Mutating a nanobody against an archaeal helix-turn-helix protein

Our target is a helix-turn-helix type 11 domain-containing protein from Archaea, or possibly one domain of it: MGFENLSKLERQLYEYIKRNDFVTTPWSTARAAQHLGVSREEVYKALAKLTKEIRDNIWIFYHDGALRVVAE

Our binder starts as this nanobody: EVQLVESGGGLVQPGGSLTLSCAASGFTVSSYAMAWYRQAPGKKRELVAYIDSGGSTYYMDSVKGRFTISRDNAKNSVYLQMNSLRAEDTAVYYCAKIDITFSSGDIDATVYWGQGTLVTVSS

Modelled complex:
């Protein structure tokens, strides 16, 4: 497990999350899909993979009616 | 049936410490993300600390270095150790089970709340 097990898309998604403040701005799978040029399904599958492979570097939590995502 | 019962709240002086407990039933705490939230009068309920199913923790900046979330899988319980308490920590503290699902091209959350335990930090 770890960063070495991530696909190119999964690494791109991690960097997208890391460069943005999705604690203050609610998470949007659709916006991430648009940014990365992939389908919404590809995004949420990549995100699920990230939470398993690099769980000490990414968190998804609920706040104020919406999901928030943090990458460190 | 999911049940979360918080305990350990009370009145404490600034700089003091308090340990909150959350006894869970109806599910296994190690299989889910668990969190502590708090709600001060007139404010929105906010995240305090989070522990995922793998044991990875996350803290909001306002409590980082002062609060520690932990769990005891044998007792099916989650704890919040609160140190160096301040007046702004006064709130009702809620234990939460967070069930994040990935379906139909999106992510969603179902949050199960306890009834809360009051922490008052006052001179």
């Amino acid at each position: 497990m770890g960063f070495e097990n991530l696909s190119k898309l999964e690494r791109q998604l991690y960097e997208y999350i890391k460069r943005n403040d999705f604690v203050t701005t609610p998470w949007s799978t659709a916006r991430a899909a648009q940014h990365l040029g992939v389908s919404r399904e590809e995004v949420y599958k990549a995100l699920a993979k990230l939470t398993k492979e690099i769980r000490d570097n990414i968190w998804i939590f609920y706040h104020d009616g919406a999901l928030r995502v943090v990458a460190e | 049936e999911v049940q979360l019962v918080e305990s350990g709240g009370g009145l404490v002086q600034p700089g003091g410490s308090l340990t909150l407990s959350c006894a869970a039933s109806g599910f296994t705490v190690s299989s889910y993300a668990m969190a502590w939230y708090r709600q001060a009068p007139g404010k929105k309920r906010e995240l305090v600390a989070y522990i995922d199913s793998g044991g990875s923790t996350y803290y909001m900046d306002s409590v980082k270095g002062r609060f520690t979330i932990s769990r005891d899988n044998a007792k099916n319980s989650v704890y919040l150790q609160m140190n160096s308490l301040r007046a702004e920590d006064t709130a009702v503290y809620y234990c939460a089970k967070i069930d994040i699902t990935f379906s139909s091209g999106d992510i969603d959350a179902t949050v199960y709340w306890g009834q809360g335990t009051l922490v008052t930090v006052s001179s």

Numbering is sequential along each chain and follows no antibody scheme. All structures and outcomes here come from computation, not experiment.

On the target's strands, Trp59, Ile60, Phe61, Tyr62 and Leu67 offer a largely hydrophobic surface to the nanobody's framework and its CDR2 and CDR3 loops. CDR3 also reaches the target's helices around Thr29 and Tyr44, while CDR2 meets a target loop at Arg55 and Asp56. Each variant is made from the running best, initially the starting design, and mutations always refer to the binder.

We begin with G54N and D106K. Gly54 grazes target Arg55, while Asp106 hydrogen-bonds to target Thr29 and forms a salt bridge with Arg40. The result is a looser predicted binder than the running best. Its pose is uncertain, but lysine plausibly puts a positive charge beside the target's positive Arg40.

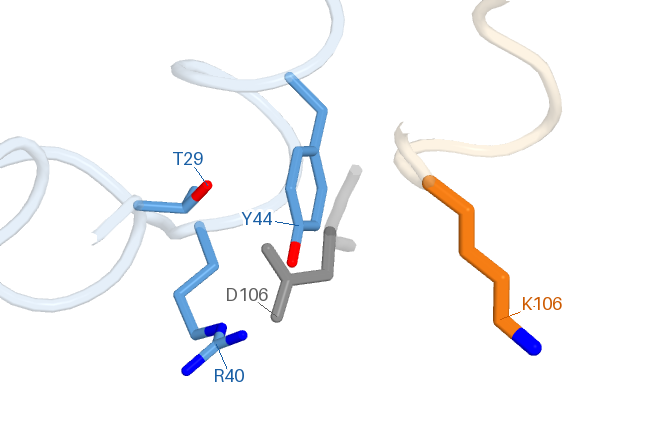
D106K is shown with the old side chain gray, the new one orange, and target Thr29, Arg40 and Tyr44 blue. Only one of the repeated predictions is pictured each time, with dashes for its possible hydrogen bonds; the text follows the consensus of the predictions, so the two can differ.

Next come S104L and A109S in CDR3, where Ser104 brushes target Tyr44 and Ala109 rests against target Leu67. In sum, the prediction is a setback. No reliable structure emerges, and either added bulk at 104 or a hydroxyl beside the target's leucine could be responsible.

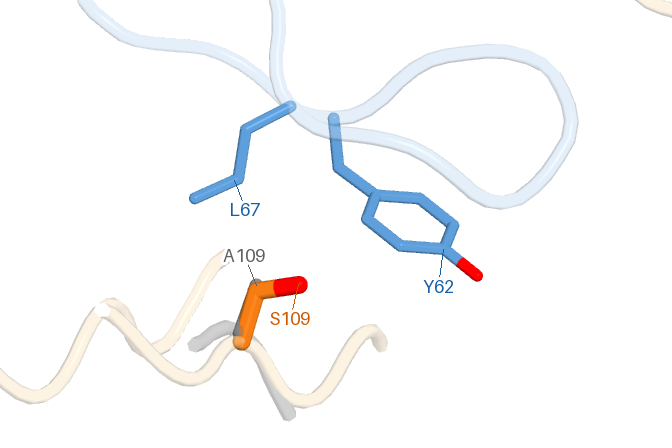
A109S is shown with target Tyr62 and Leu67.

Now take D106A with V111L. Asp106 is the polar partner of target Thr29 and Arg40, and Val111 lies against target Tyr62. Following these mutations, the modelled complex is less stable. The new contacts are unresolved. Alanine cannot replace the carboxylate, though the longer leucine may also fit poorly.

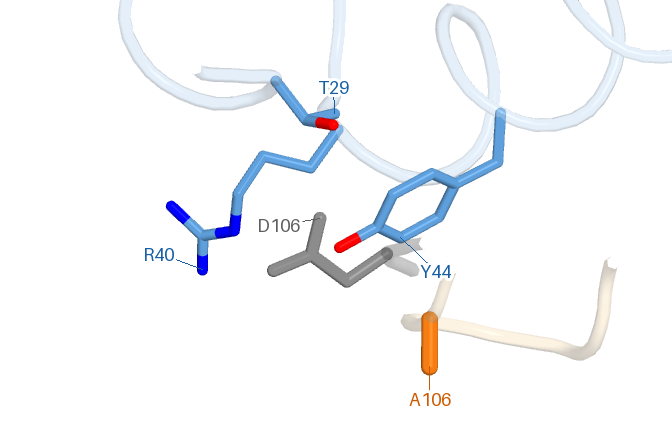
D106A appears beside target Thr29, Arg40 and Tyr44.

F102L replaces a CDR3 ring that nestles among target Tyr44, Leu47, Ala48 and Ile60. With this mutation, predicted binding is reduced. We have no dependable pose, but since leucine is also hydrophobic, the ring's size and flat shape probably matter.

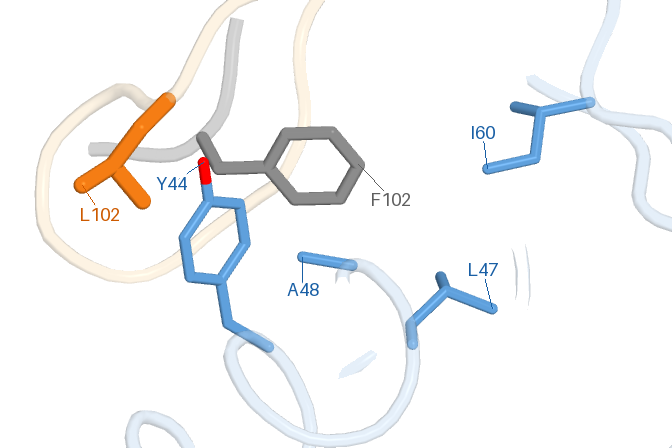
F102L is drawn with target Tyr44, Leu47, Ala48 and Ile60.

Here we evaluate G54N alone, at the CDR2 glycine that skims target Arg55. The variant is predicted to bind more loosely. So faint a contact hardly explains this, and the new pose is unclear. Perhaps the loop needs a backbone shape that glycine adopts most easily.

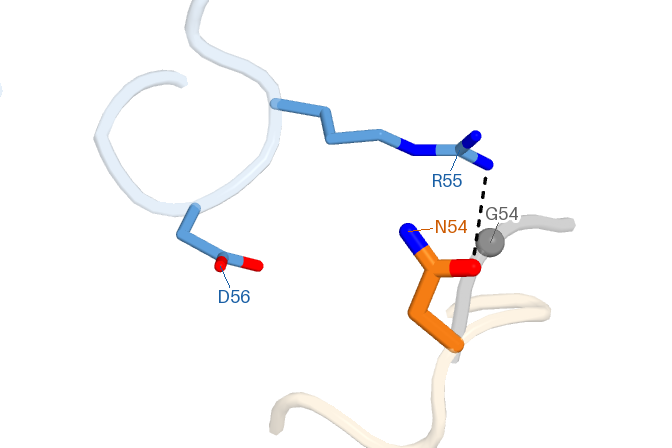
G54N is shown near target Arg55 and Asp56.

Y58L exchanges a CDR2 tyrosine that lies across target Trp59, Phe61 and Val70. The computed verdict is a neutral change, so the running best keeps its tyrosine. Leu58 retains target Trp59 and Phe61 but lets go of Val70, suggesting that packing against the aromatic rings is what counts here.

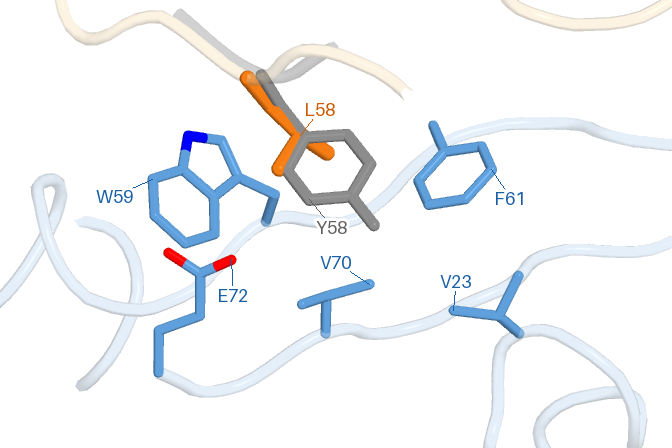
Y58L appears with target Trp59, Phe61 and Val70.

I107M alters a CDR3 side chain surrounded by target Trp27, Leu47, Ile60 and Leu67. Afterwards the modelled complex is about equally stable, and Ile107 stays. Methionine trades target Ile60 for Tyr44. Elsewhere, binder Asp52 gains a salt bridge to target Arg55 and binder Ile100 reaches target Leu67, while binder Phe102 loses target Leu47. The gains and losses seem to cancel.

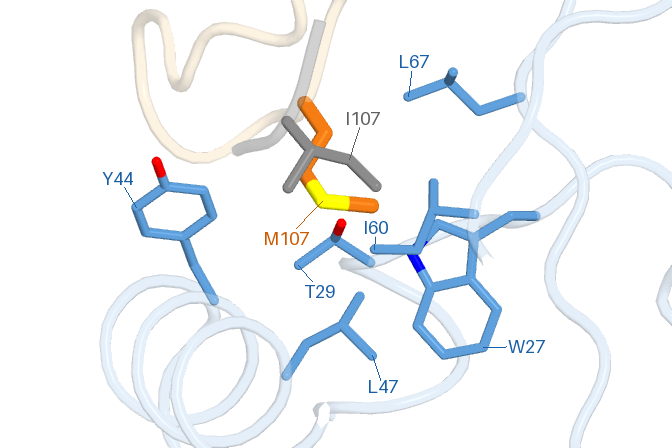
I107M is drawn among target Trp27, Tyr44, Leu47, Ile60 and Leu67.

D106I changes only the aspartate that bonds with target Thr29 and Arg40. Following it, computed binding is reduced. The variant cannot be placed reliably, but isoleucine's side chain offers neither charge nor hydrogen bonding, which is the likely cost.

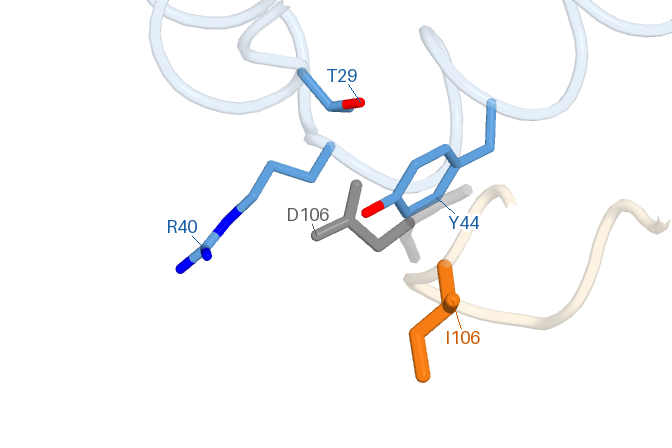
D106I is shown with target Thr29, Arg40 and Tyr44.

Consider S104W with D106A, changing the serine at the edge of target Tyr44 and the aspartate facing target Thr29 and Arg40. The resulting binder is expected to be looser than the running best. Its geometry is uncertain. Losing the aspartate may be explanation enough, and we cannot separate out the tryptophan's effect.

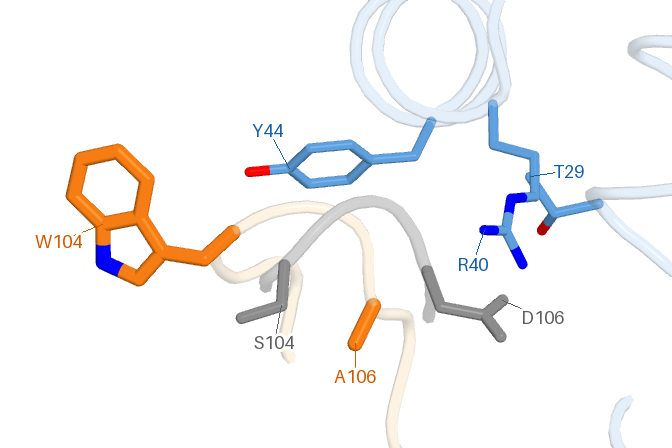
D106A and S104W appear with target Thr29, Arg40 and Tyr44.

S56I comes paired with D106Y. Ser56 hydrogen-bonds to the target's Arg55 backbone, Asp56 and Trp59, while Asp106 engages target Thr29 and Arg40. The pair amounts to a predicted setback. No trustworthy pose results, but larger, greasier side chains could disrupt either polar patch.

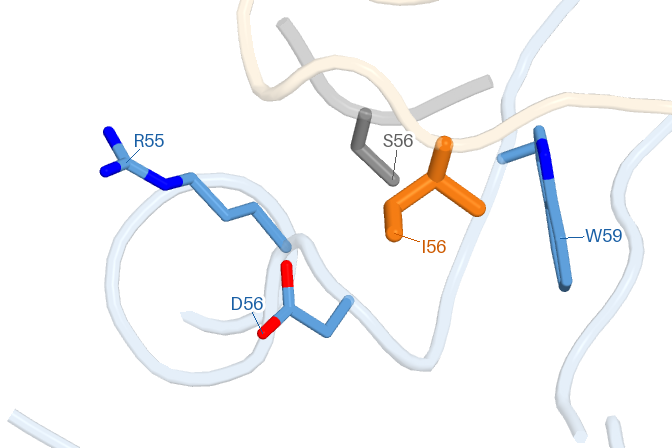
S56I is drawn beside target Arg55, Asp56 and Trp59.

I100S puts serine in place of a CDR3 isoleucine that leans on target Ile60. Following this mutation, the complex is predicted to be far less stable. The new arrangement is unknown. A small polar residue probably leaves a gap in the hydrophobic packing, and Ile100 may also brace its own loop.

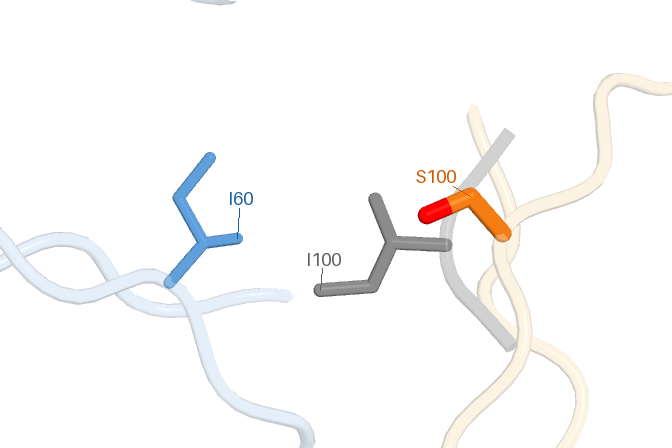
I100S is shown with target Ile60, the variant laid onto the earlier design's pose.

S56Y changes just the serine that bonds to target Arg55, Asp56 and Trp59. Modelled binding is reduced. Without a firm pose we can only infer why: tyrosine keeps a hydroxyl but carries it much farther out, and, like isoleucine, may be too bulky here.

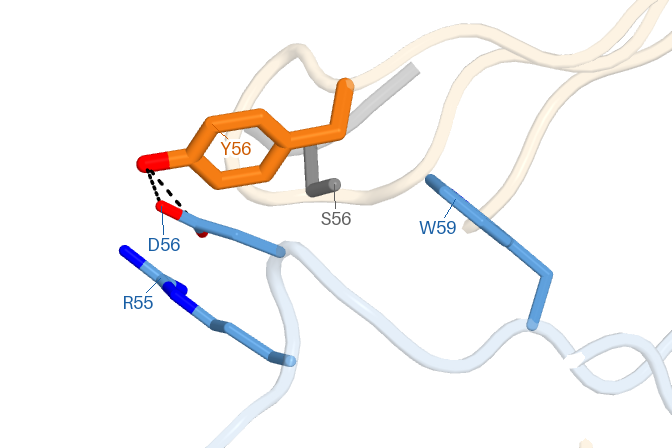
S56Y appears with target Arg55, Asp56 and Trp59.

With Y58I we return to the tyrosine covering target Trp59, Phe61 and Val70. This gives a looser predicted binder, whose contacts remain unsettled. Leucine is tolerated here and has the same atoms, so isoleucine's branching next to the backbone may be the difficulty.

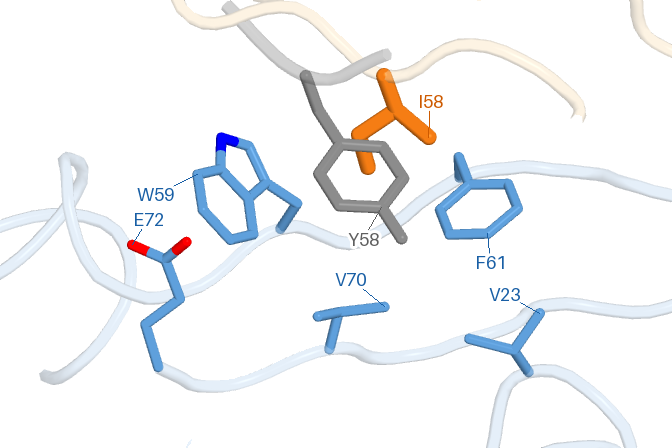
Y58I is shown with target Trp59, Phe61 and Val70.

V111K introduces lysine where valine sits against target Tyr62. The computed result is a setback, leaving the starting design as the running best. The pose is doubtful, but a long, charged side chain presumably packs less neatly on that ring than compact valine does.

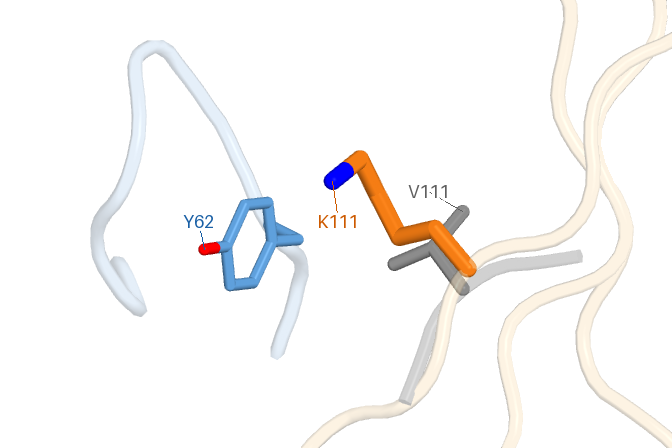
V111K is drawn next to target Tyr62.

Now we combine T57I and A109W. Thr57 has only glancing contact with target Trp59, and Ala109 touches target Leu67. Following these mutations, the modelled complex is more stable, and both are carried forward. Ile57 still just grazes target Trp59, whereas Trp109 spreads over target Tyr62, Gly65 and Leu67. Binder Ile107 loses target Trp27. The broad indole plausibly covers surface that alanine leaves open, although neither mutation is tested alone.

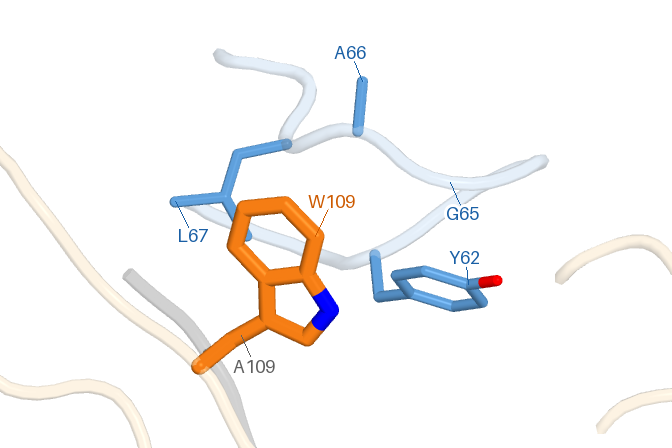
A109W appears with target Tyr62, Gly65, Ala66 and Leu67.

I57W and W109M revisit those positions, with Ile57 on the fringe of target Trp59 and Trp109 over target Tyr62, Gly65 and Leu67. Predicted binding is greatly reduced, and neither is kept. With no clear structure, we might suspect that methionine cannot match the indole's flat face, that Trp57 crowds CDR2, or both.

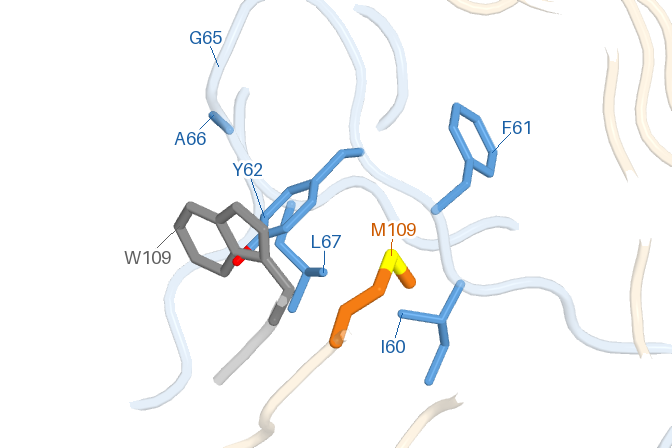
W109M is shown with target Tyr62, Gly65, Ala66 and Leu67.

Next we evaluate I107V with V111Y. Ile107 now contacts target Leu47 and Leu67, and Val111 still meets target Tyr62. The resulting binder is predicted to be far looser, so the running best stands. Its contacts cannot be assigned. Valine may fall short of the target's leucines, while tyrosine may overfill the space at 111.

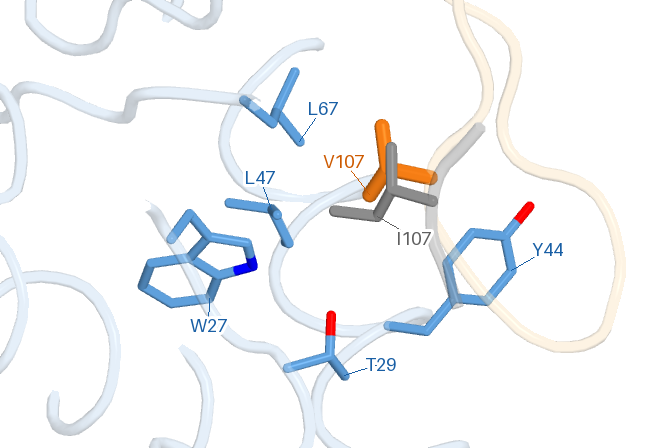
I107V is drawn among target Trp27, Tyr44, Leu47 and Leu67.

Y50N arrives with I98V. Tyr50 lies against target Trp59 and Phe61 and hydrogen-bonds to the backbone of target Ile60, while Ile98 has no consistent target contact. In sum, we have a predicted improvement, and both mutations join the running best. Asn50 keeps only target Phe61, and Val98 lightly touches target Tyr62. Binder Ile57 gains a backbone hydrogen bond to target Trp59, and binder Ile100 reaches target Leu67. The mutated residues' own contacts don't explain the gain. Perhaps smaller side chains let their neighbours settle closer.

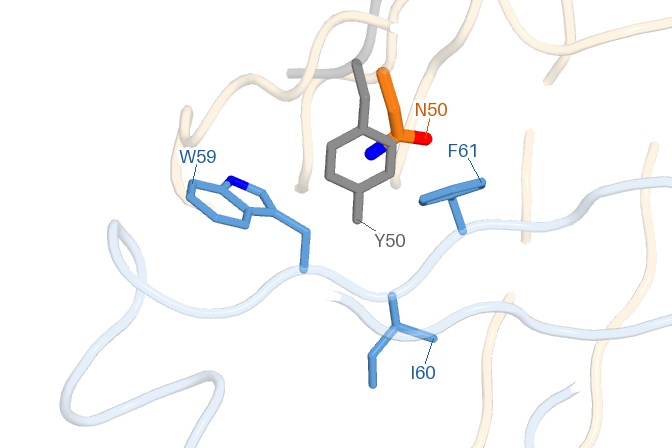
Y50N appears with target Trp59, Ile60 and Phe61.

Y58L is tried in this new background, where Tyr58 still spans target Trp59, Phe61 and Val70. Following it, the computed complex is more stable, and the leucine is kept. Leu58 again contacts target Trp59 and Phe61, while binder Ile57 loses its backbone hydrogen bond. These contacts don't account for the improvement. Since the same mutation is neutral in the starting design, its value apparently depends on the intervening changes.

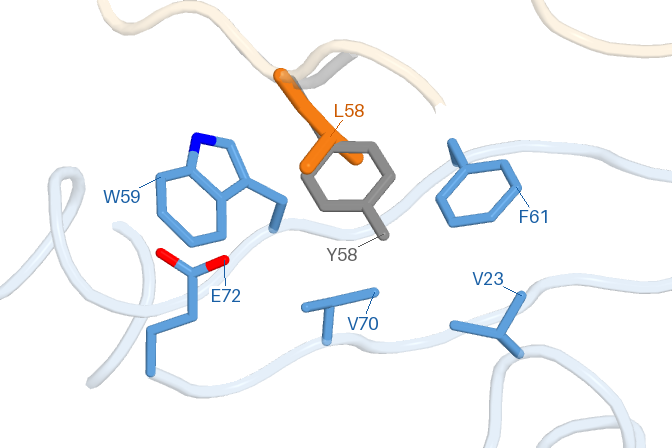
Y58L is shown beside target Trp59, Phe61 and Val70.

The best design overall carries Y50N, T57I, Y58L, I98V and A109W: EVQLVESGGGLVQPGGSLTLSCAASGFTVSSYAMAWYRQAPGKKRELVANIDSGGSILYMDSVKGRFTISRDNAKNSVYLQMNSLRAEDTAVYYCAKVDITFSSGDIDWTVYWGQGTLVTVSS

It is predicted to bind far better than the starting design, with moderate confidence in the modelled interface.

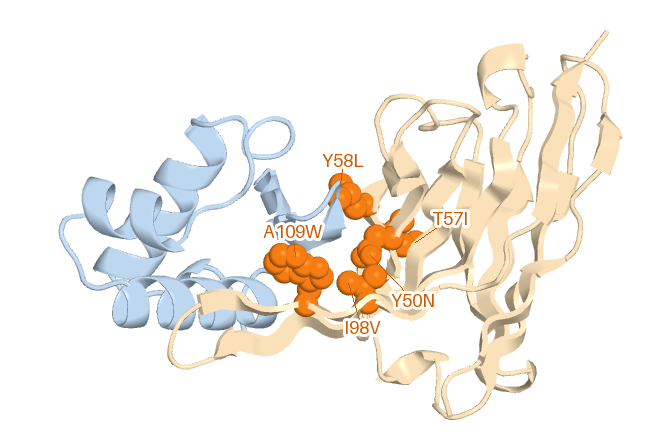
The whole final complex shows the target pale blue, the binder pale orange, and side chains that differ from the start as orange spheres.

So what does this target want? The predictions favor well-fitted hydrophobic side chains in CDR3: isoleucine at 100 against target Ile60, phenylalanine at 102 against the helix bearing target Tyr44, and isoleucine or methionine at 107. Around target Tyr62 they favor compact valine at 111 and broad tryptophan at 109, the latter introduced together with isoleucine at 57. Near target Trp59 and Phe61 they favor leucine at 58, in a binder that also has the smaller Asn50 and Val98.

Polar contacts complete the interface, with the binder's small Ser56 bonding to the target's Arg55 loop and its Asp106 to target Thr29, although the salt bridge to target Arg40 is absent from the final model. Binder Tyr37 and Lys44 engage target Tyr62 and Asp64, respectively, but remain untested. The predictions argue against giving up the binder's Gly54 or Asp106, adding bulk at 56, placing isoleucine at 58 or lysine at 111, removing the ring at 102, and especially making position 100 small and polar.